# Side-chain swaps in an antibody Fv modelled against Cas2

The target, the CRISPR-associated endoribonuclease Cas2 from Actinomycetes: MATLTVIAAYDVREDDRRARLAALLQAYGDRVQKSVFVMMLEEEELEELRGHVGRIIDPKTDSFLVYRQCSPCWDKQLTVGQARTPSPVRYWAVF

The starting antibody Fv: VH: QVQLVQSGAEVKKPGASVKVSCKASGYTGTPAAMHWVRQAPGQGLEWMGYIFTTSGHTKYAQNFQDRVTMTRDTSISTAYMELSRLRSDDTAVYYCARTEINLYSSEQIEYWGQGTTVTVSS VL: DIVMSQSPSSLSASVGDRVTITCKSSQSLFDSDYNANLLAWYQQKPGKSPKLLIYWASNRASGVPDRFSGSGSGTDFTLTISSLQPEDFATYYCQQQYNGYTFGQGTKLEIK

In silico complex, binder last:
């Protein structure tokens, strides 16, 4: 089964919840800029992550967004300023 | 509670590879990073990289990027670090260290293995 | 990678002394998601695995005596032992946790 490229972004105001969320997301991927992570996940791992996120955030004040990015499209990303980029995945070249 | 037991000492020739294991026991299903850190005789600590036990996501220190591979086998709760193209200055004690992701607090909790001595001599 | 520099490389002190060890990073360790500086201090005694003392620059890990404290921000950090005890003979390392997990070169503390 193919690995999904997932972009997650959040808005969490309370410091402790925000730190715990950042620590969790670092276990699954890399921060590319403030409050934005990129992850390479199987479908099952994404569901597990959603469960963990639900234990951290306060749904009345916090937000957590997930976008599924196709792997070939990731190579065409644009960065400006201090955004960090993980090493490009050469998914199609490795086969 | 959580214990990390590493594989035994190794003696290798330059150019060979070594694979060190780190078995975790007493742990919950908590997400965690397994770090690998080495220490040459009389020298300081050198971070080599980590692998997350749930996702398999890795990050390697730049100096080791082209020679290190970190893997895990979740069925036996074991992480591995393989270092290839060994040279004499790779002689060191290699530690695994587990950092847990606490979903309910920001406290940093760590467990360390006992270390594995790897000797590379010509 | 972020470079970490500790000073001094070694020092000798007497029981009861106040000891300070400094650590400098090649870039800021402040992380706005954590609202903290991602700097840790470790203690290592001969023949033993390292032990975490301080995380996020100033938070004591569980079970660490009150005489250990951390301070600093940005690129400059300090570990202080307020009243040195005989069991504090060890080597101390700082470690950045902002991007990767790079250690400083260590400071060997000897008790006179």
């Amino acid at each position: 089964m193919a690995t999904l490229t997932v972009i997650a972004a959040y808005d969490v105001r309370e410091d402790d919840r925000r730190a715990r969320l950042a620590a969790l997301l670092q276990a699954y991927g890399d921060r590319v800029q403030k409050s934005v992570f990129v992850m390479m996940l199987e479908e099952e791992e994404l569901e597990e992550l959603r469960g963990h996120v639900g234990r951290i955030i306060d749904p009345k004040t916090d937000s957590f967004l997930v976008y599924r990015q196709c792997s070939p499209c990731w190579d065409k990303q644009l960065t400006v300023g201090q955004a960090r980029t993980p090493s490009p995945v050469r998914y199609w070249a490795v086969f | 509670q959580v214990q990390l037991v590493q594989s035994g000492a190794e003696v290798k020739k330059p150019g060979a590879s070594v694979k060190v294991s780190c078995k975790a026991s007493g742990y919950t299903g908590t997400p965690a990073a397994m770090h690998w850190v080495r220490q040459a005789p009389g020298q300081g600590l050198e971070w080599m990289g980590y692998i997350f036990t749930t996702s398999g996501h890795t990050k390697y220190a730049q100096n080791f990027q082209d020679r290190v591979t970190m893997t895990r086998d979740t069925s036996i709760s074991t992480a591995y670090m393989e270092l290839s193209r060994l040279r004499s200055d790779d002689t060191a004690v290699y530690y695994c260290a587990r950092t847990e992701i606490n979903l309910y607090s920001s406290e940093q909790i760590e467990y360390w293995g006992q270390g594995t001595t790897v000797t590379v001599s010509s | 990678d972020i470079v970490m520099s500790q000073s001094p490389s070694s020092l000798s002190a007497s029981v009861g002394d106040r000891v300070t060890i400094t650590c400098k990073s090649s870039q800021s360790l402040f992380d706005s998601d954590y609202n903290a500086n991602l700097l840790a201090w470790y203690q290592q005694k001969p023949g033993k695995s390292p032990k975490l003392l301080i995380y996020w620059a100033s938070n004591r890990a569980s079970g660490v005596p009150d005489r250990f404290s951390g301070s600093g921000s940005g690129t400059d950090f300090t570990l202080t032992i307020s009243s040195l005890q005989p069991e504090d003979f060890a080597t101390y390392y700082c470690q950045q946790q902002y991007n990767g997990y790079t250690f400083g070169q260590g400071t060997k503390l000897e008790i006179k």

The site centred on the Cas2 helix running from Asp15 to Tyr28, charged at its beginning and more hydrophobic around Leu24, Ala27 and Tyr28. On one side lay a second helix bearing Glu45, His52, Arg55 and Ile56. Strands and loops supplied the rest, including Tyr10, Asp30, Arg31, Lys34, Ser35 and Leu41.

All structures and outcomes were computed, not measured by experiment. Each mutant was compared with the reference, meaning the best design up to that point. Antibody residues carry a VH or VL label and are numbered sequentially along each chain; unlabelled residues belong to Cas2.

## 1. VL D33Y

VL Asp33, in CDR-L1, formed a salt bridge with Arg31, hydrogen-bonded to Tyr10 and Ser35, and lay against Tyr10 and Ala22. Its backbone also bonded to Arg18. The D33Y variant showed greatly reduced predicted binding, and the starting design remained the reference.

The mutant could not be placed reliably on Cas2, so there were no new contacts to read. Tyrosine probably cost the charge pairing while adding bulk to a polar niche.

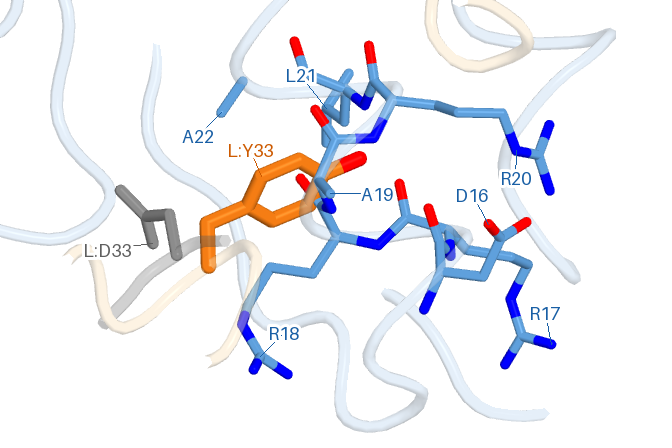
VL D33Y laid onto the reference pose near Arg18, Ala19 and Ala22, with the old side chain gray, the new one orange and Cas2 residues blue. The close-ups each come from a single predicted structure, whose polar contacts are dashed; the description keeps to bonds found in a majority of the models.

## 2. VL D33W

Here tryptophan replaced the same aspartate, the partner of Tyr10, Arg31 and Ser35. The swap was predicted to be highly detrimental to binding and was dropped.

Again no trustworthy pose emerged. An indole is large, uncharged and unable to accept hydrogen bonds as a carboxylate does, and any of these differences could have mattered.

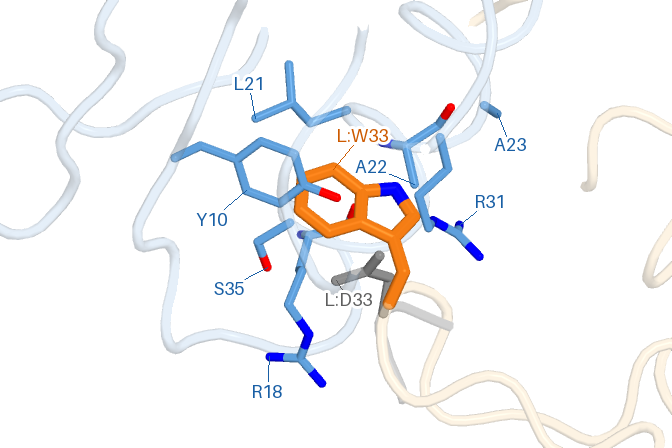
VL D33W laid onto the reference pose, among Tyr10, Arg18, Ala22, Arg31 and Ser35.

## 3. VL S32D

The neighbouring VL Ser32 held Arg18 through a backbone hydrogen bond. Swapping it for aspartate left the modelled Fv about as potent a binder as the reference, which stayed in place.

VL Asp32 made the same bond, as one might expect of a main-chain contact. Although Lys34 was nearby, the new carboxylate formed no steady salt bridge with it.

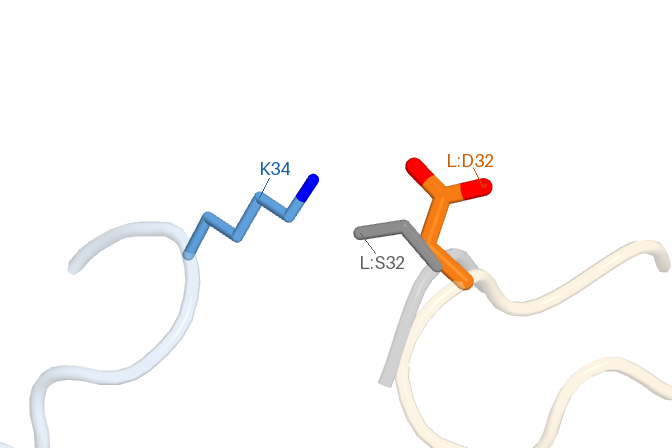
VL S32D beside Lys34 of Cas2.

## 4. VH S106N

VH Ser106, in CDR-H3, hydrogen-bonded to Asp16 at the charged end of the central helix. Under S106N, the predicted affinity moved upward, and this mutant became the reference.

VH Asn106 also bonded to Asp16. Its longer amide may have reached that partner with better geometry, but the contacts alone did not explain the gain.

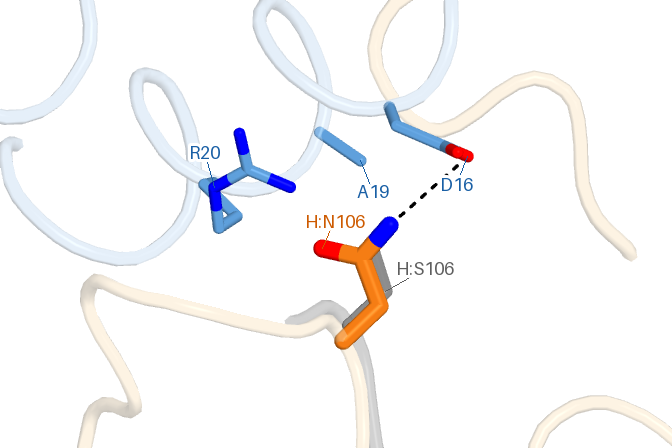
VH S106N with Asp16, Ala19 and Arg20.

## 5. VH S55V

In the new reference, VH Ser55 of CDR-H2 rested on Tyr28 and hydrogen-bonded to the Ala27 backbone, while its own backbone bonded to Arg90. Valine was evaluated here, and the computed call was strongly favorable. The swap was carried forward alongside VH S106N.

VH Val55 packed against Tyr28 and Glu45. VH Thr54 took over the bond to the Ala27 backbone and leaned on Tyr28, and VH Leu103 reached Leu24, although VH Asn106 lost its bond to Asp16. A compact hydrophobic group probably suited the Tyr28 ring better than a hydroxyl did, especially with a neighbour able to satisfy the Cas2 backbone.

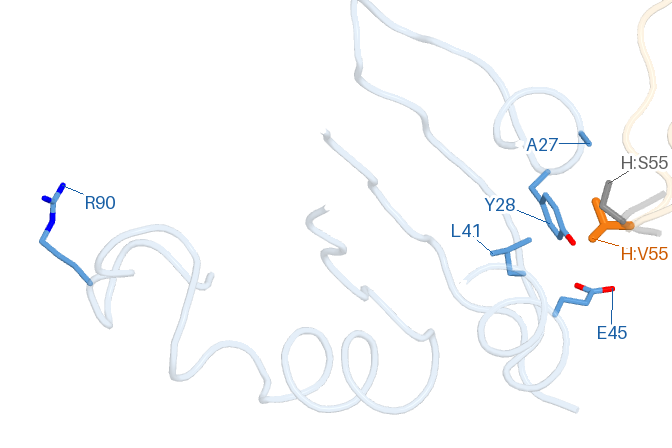
VH S55V among Ala27, Tyr28, Leu41, Glu45 and Arg90.

## 6. VL D33N

VL Asp33 retained its network with Tyr10, Arg18, Arg31 and Ser35, now including the Ser35 backbone. Asparagine offered nearly the same shape without the charge. The D33N variant showed much weaker predicted binding and was set aside.

The Fv adopted a different pose, with VL Asn33 against Arg55 and bonded to the Ile57 backbone. Bulk could hardly be blamed this time, which suggested that the carboxylate itself helped hold CDR-L1 in place beside Arg31.

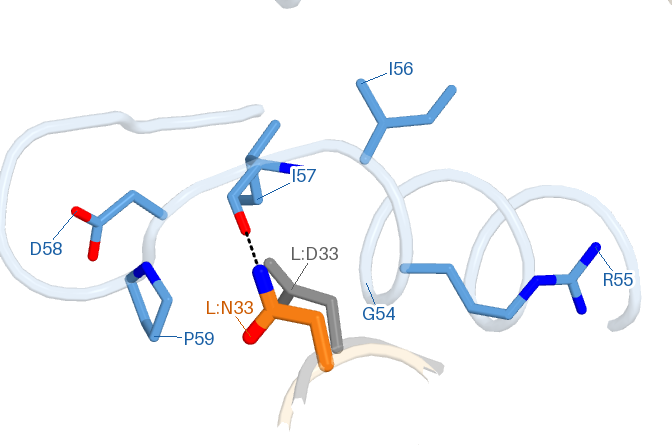
VL D33N near Arg55, Ile56 and Ile57, with the reference Fv laid onto the mutant's pose.

## 7. VH F52S

The ring of VH Phe52, in CDR-H2, lay over Gln26 and Ala27. Trimming it to serine was predicted to be beneficial for binding, and F52S joined the reference.

VH Ser52 still touched Ala27 and added a hydrogen bond to its backbone. Around it, VH Tyr50 bonded to the Gln26 backbone, VH Val55 reached Leu41, and VH His57 settled against Tyr28. Removing the ring apparently let the loop fit more closely around the end of the helix, where exposed main-chain groups can take polar partners.

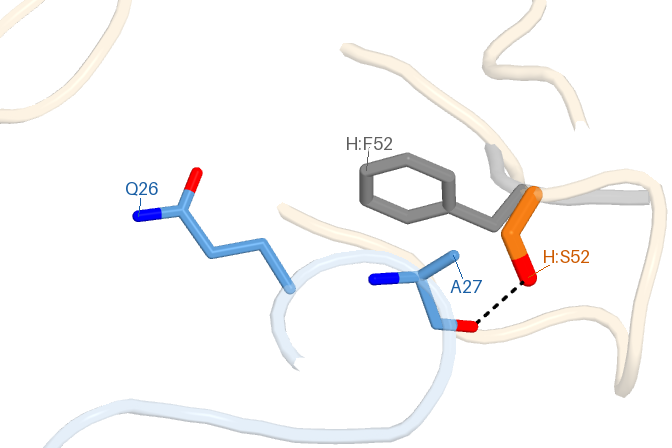
VH F52S next to Gln26 and Ala27.

## 8. VL Y98F

VL Tyr98, in CDR-L3, only grazed Arg31. Removing its hydroxyl with Y98F gave a binder expected to be about as potent as the reference, and the swap was not kept.

VL Phe98 made no persistent contact with Cas2. The hydroxyl seemed to have contributed little at this edge of the interface.

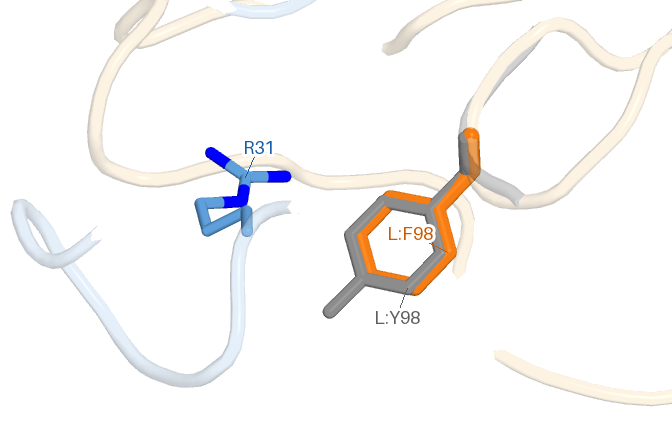
VL Y98F with Arg31 of Cas2.

## 9. VH H57R

VH His57, in CDR-H2, sat against Tyr28 and Gly29 and hydrogen-bonded to Asp30 and the Gly29 backbone. Under H57R, the computed affinity moved downward, so histidine stayed.

VH Arg57 kept the packing and the backbone bond, and formed a salt bridge with Asp30. Further away, VH Pro31 met Leu24 and VL Tyr34 bonded to Gln26. However, VH Tyr50 lost its bond to the Gln26 backbone and VH Val55 left Leu41. The longer side chain may have disturbed the seating of CDR-H2 by more than a salt bridge could repay.

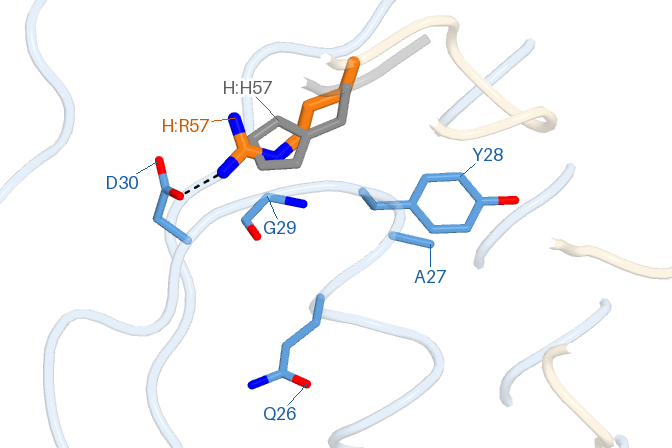
VH H57R alongside the Cas2 segment from Gln26 to Asp30.

## 10. VH L103Q

VH Leu103, in CDR-H3, lay between the helices, touching Leu24, His52, Arg55 and Ile56 while its backbone bonded to Arg20. Glutamine was evaluated in its place, and the prediction was unfavorable. The reference was unchanged.

VH Gln103 kept the backbone bond and the contacts with His52 and Ile56, and it hydrogen-bonded to His52 and Arg55. It no longer touched Leu24, while VH Tyr104 came off Arg55 and VH Thr54 lost its bond to Ala27. The new bonds probably did not offset the poorer packing and the cost of stripping water from an amide.

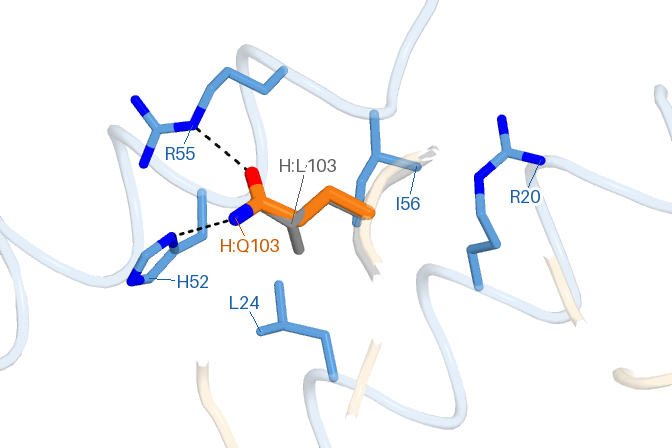
VH L103Q among Arg20, Leu24, His52, Arg55 and Ile56.

## 11. VH I101D

VH Ile101, also in CDR-H3, rested against Leu24. The I101D variant showed sharply reduced binding in the model and was discarded.

VH Asp101 found no stable partner on Cas2. VH Leu103 lost its backbone bond to Arg20, and VH Asn106 let go of both Arg20 and the Asp16 backbone. New contacts appeared from VH Pro31 to Leu24, VH Tyr104 to Arg20 and VH Glu107 to Ala23. A charge facing the hydrophobic side of the helix most likely upset the fit of the whole loop.

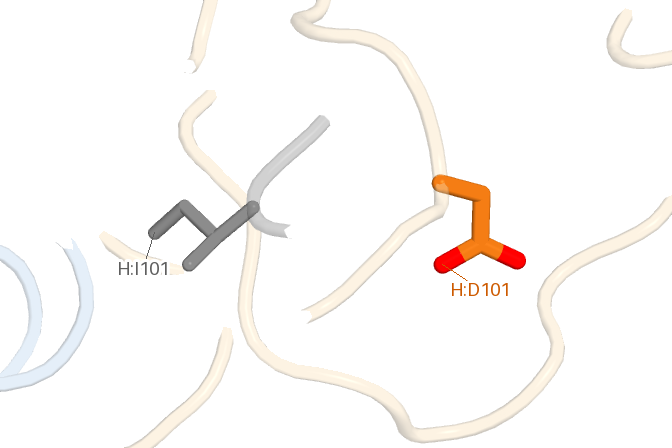
VH I101D, with the reference Fv laid onto the mutant's pose.

## 12. VL D33Y

Tyrosine was tried again at VL Asp33, now with the accepted VH swaps present. The aspartate still paired with Arg31 and bonded to Tyr10, Ser35 and, through its backbone, Arg18. Applied to this binder, D33Y was predicted to be severely detrimental, and it was not kept.

This time the pose could be read. VL Tyr33 touched Tyr10, Arg18, Arg31, Lys34 and Ser35 and kept the backbone bond, but the salt bridge and side-chain hydrogen bonds were gone. VL Tyr34 gained a bond to Gln26, while VH Asn106 lost Asp16 and Arg20. Broad packing seemed a poor substitute for the carboxylate's network.

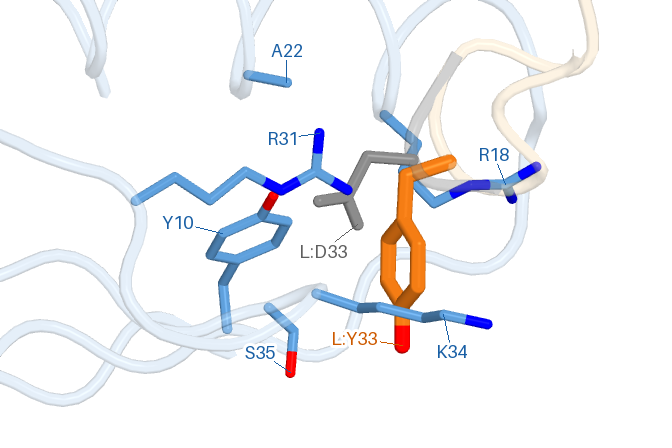
VL D33Y among Tyr10, Arg18, Ala22, Arg31, Lys34 and Ser35.

## 13. VL D31L and VL N35I

This mutant put leucine and isoleucine into CDR-L1, where VL Asp31 had formed a salt bridge with Arg31 and VL Asn35 had touched and hydrogen-bonded to Asp15. Together the swaps were expected to render the Fv a far less potent binder, and neither was retained.

VL Leu31 merely brushed Arg31, and VL Ile35 touched Asp15 without bonding. VL Ser32 traded its bond to Arg18 for one to Lys34, while VL Asp33 and VL Tyr34 lost bonds to the backbones of Ser35 and Ala23, respectively. VH Asn106 gained packing against Asp16. This charged surface probably needed polar partners, though the blame could not be divided between the swaps.

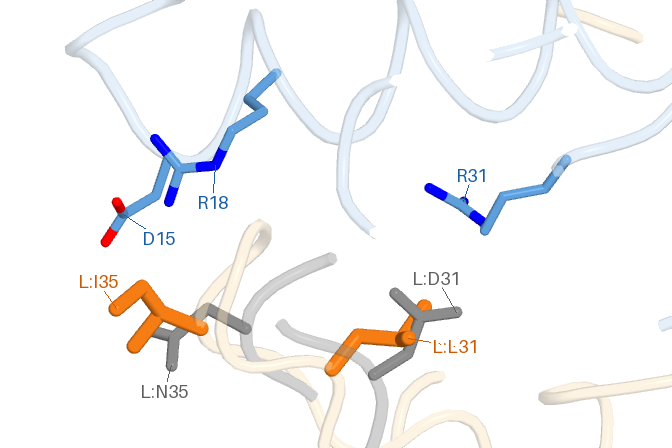
VL D31L and VL N35I with Asp15, Arg18 and Arg31.

## 14. VH V55T and VL F30Y

Threonine replaced VH Val55, which had nestled against Tyr28, Leu41 and Glu45, and tyrosine replaced VL Phe30, a CDR-L1 residue with no lasting Cas2 contact. Under this pair, the predicted affinity fell steeply, and the reference stood.

VH Thr55 kept Tyr28 and Glu45 but lost Leu41, and it bonded to the Ala27 backbone in place of VH Thr54. VL Tyr30 made no steady contact either. The visible changes pointed toward the VH swap, but this mutant alone could not establish that.

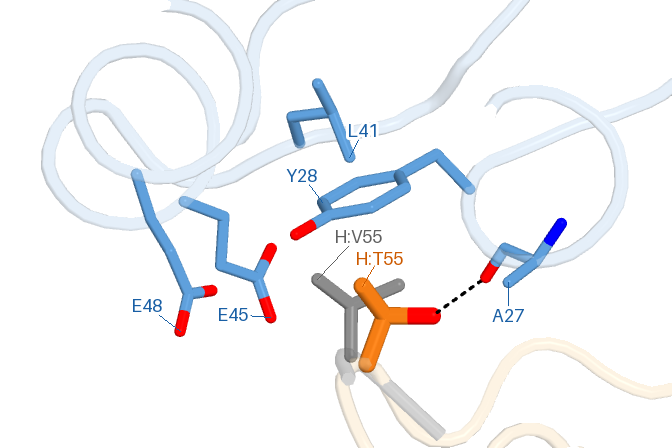
VH V55T in the double mutant, with Ala27, Tyr28, Leu41, Glu45 and Glu48.

## 15. VH V55T

Here V55T stood alone, exchanging a methyl for a hydroxyl in the side chain that touched Tyr28, Leu41 and Glu45. The computed call was strongly unfavorable, and valine stayed.

The same changes recurred: Leu41 was lost, and the Ala27 bond passed from VH Thr54 to VH Thr55. This swap was therefore sufficient for a large predicted loss. Because threonine and valine are so alike in shape, polarity was the likely cause, consistent with the earlier preference for valine over serine.

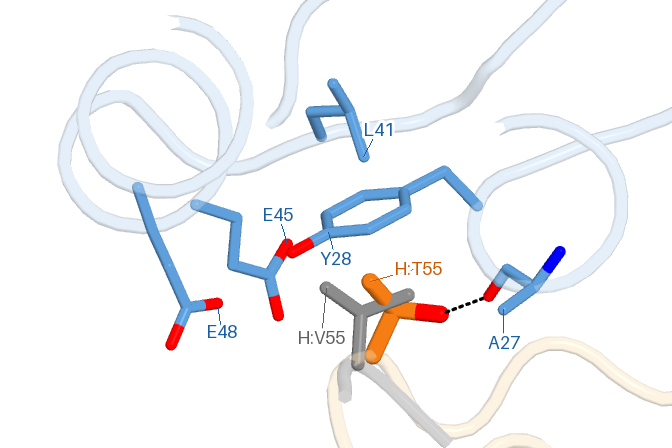
VH V55T alone, with Ala27, Tyr28, Leu41, Glu45 and Glu48.

## 16. VH V55L

Leucine presented a longer hydrophobic side chain to the patch of Tyr28, Leu41 and Glu45 occupied by VH Val55. The V55L variant showed far poorer predicted binding and was not carried forward.

No dependable pose was obtained, so the explanation remained tentative. Hydrophobicity alone appeared insufficient, and the patch may have required valine's small size or its branching close to the backbone.

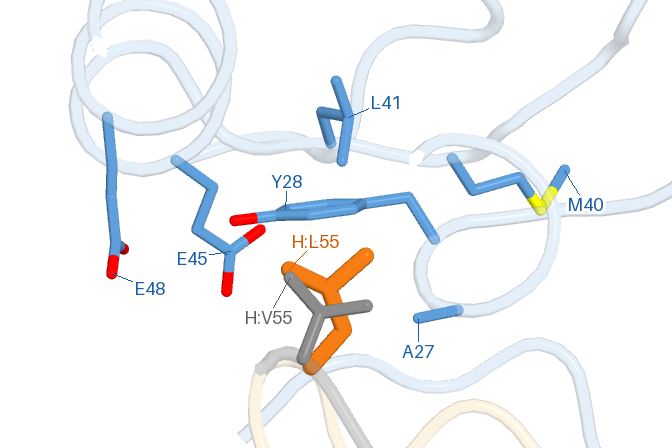
VH V55L laid onto the reference pose, near Tyr28, Met40, Leu41 and Glu45.

## 17. VH A33L and VH T54N

Leucine replaced VH Ala33 of CDR-H1, which had no steady contact with Cas2, and asparagine replaced VH Thr54, which touched Tyr28 and bonded to the Ala27 backbone. The pair was predicted to be beneficial for binding, and this mutant became the reference.

VH Leu33 reached Gln26 and Ala27, while VH Asn54 stayed against Tyr28 and hydrogen-bonded to it instead of Ala27. VH Tyr50 gained packing against Gln26, VH Ile101 met Ala27, and VL Tyr101 bonded to Gln26. Fuller enclosure of the helix end plausibly explained the gain, though neither swap was tested alone.

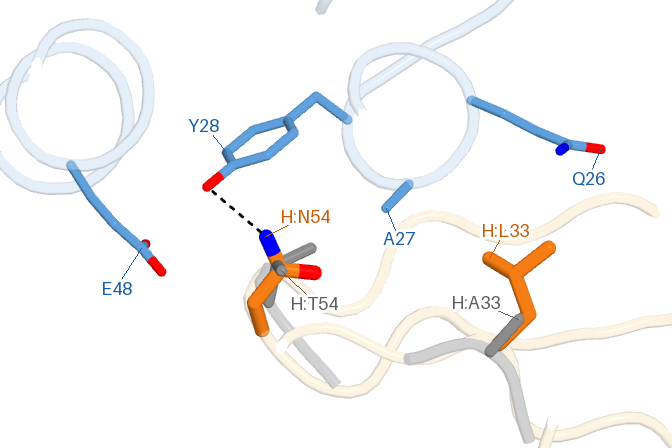
VH A33L and VH T54N with Gln26, Ala27, Tyr28 and Glu48.

## The resulting design

The best design overall was mutant 17, carrying VH A33L, F52S, T54N, S55V and S106N with an unchanged VL. It was predicted to bind far better than the start, with a confidently modelled interface.

Its sequence: VH: QVQLVQSGAEVKKPGASVKVSCKASGYTGTPALMHWVRQAPGQGLEWMGYISTNVGHTKYAQNFQDRVTMTRDTSISTAYMELSRLRSDDTAVYYCARTEINLYSNEQIEYWGQGTTVTVSS VL: DIVMSQSPSSLSASVGDRVTITCKSSQSLFDSDYNANLLAWYQQKPGKSPKLLIYWASNRASGVPDRFSGSGSGTDFTLTISSLQPEDFATYYCQQQYNGYTFGQGTKLEIK

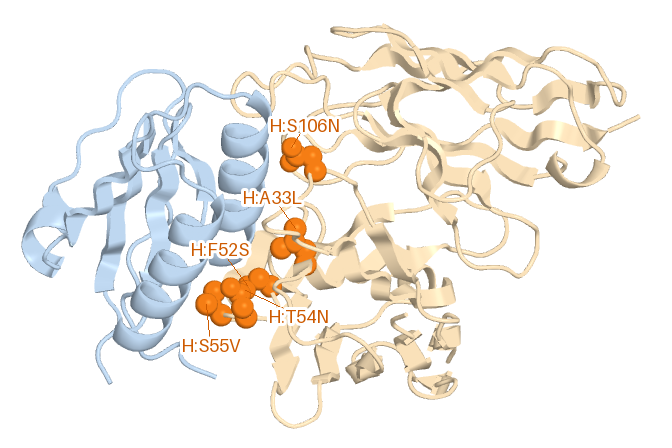
The whole final complex, with Cas2 pale blue, the Fv pale orange and the side chains that differ from the start as orange spheres.

## What Cas2 wanted from a binder

At the polar patch around Tyr10, Arg31 and Ser35, the predictions favored aspartate at VL 33 over both its amide and large aromatics. They also favored keeping VL Asp31 and VL Asn35 over making the pair hydrophobic. Around Leu24 and the second helix, they favored the aliphatic VH Ile101 and VH Leu103, with asparagine at VH 106 near Asp16 and Arg20.

From Gln26 to Asp30, the preference was for a close fit: a small serine at VH 52, histidine at VH 57, VH Leu33 together with VH Asn54, and especially valine at VH 55, where polar and longer side chains both fared much worse.

The swaps to avoid were those that neutralized VL Asp33, put polar groups on the hydrophobic patches, or lengthened VH 55 or VH 57. An added hydrogen bond or salt bridge did not by itself improve predicted binding when it came at the expense of the surrounding packing.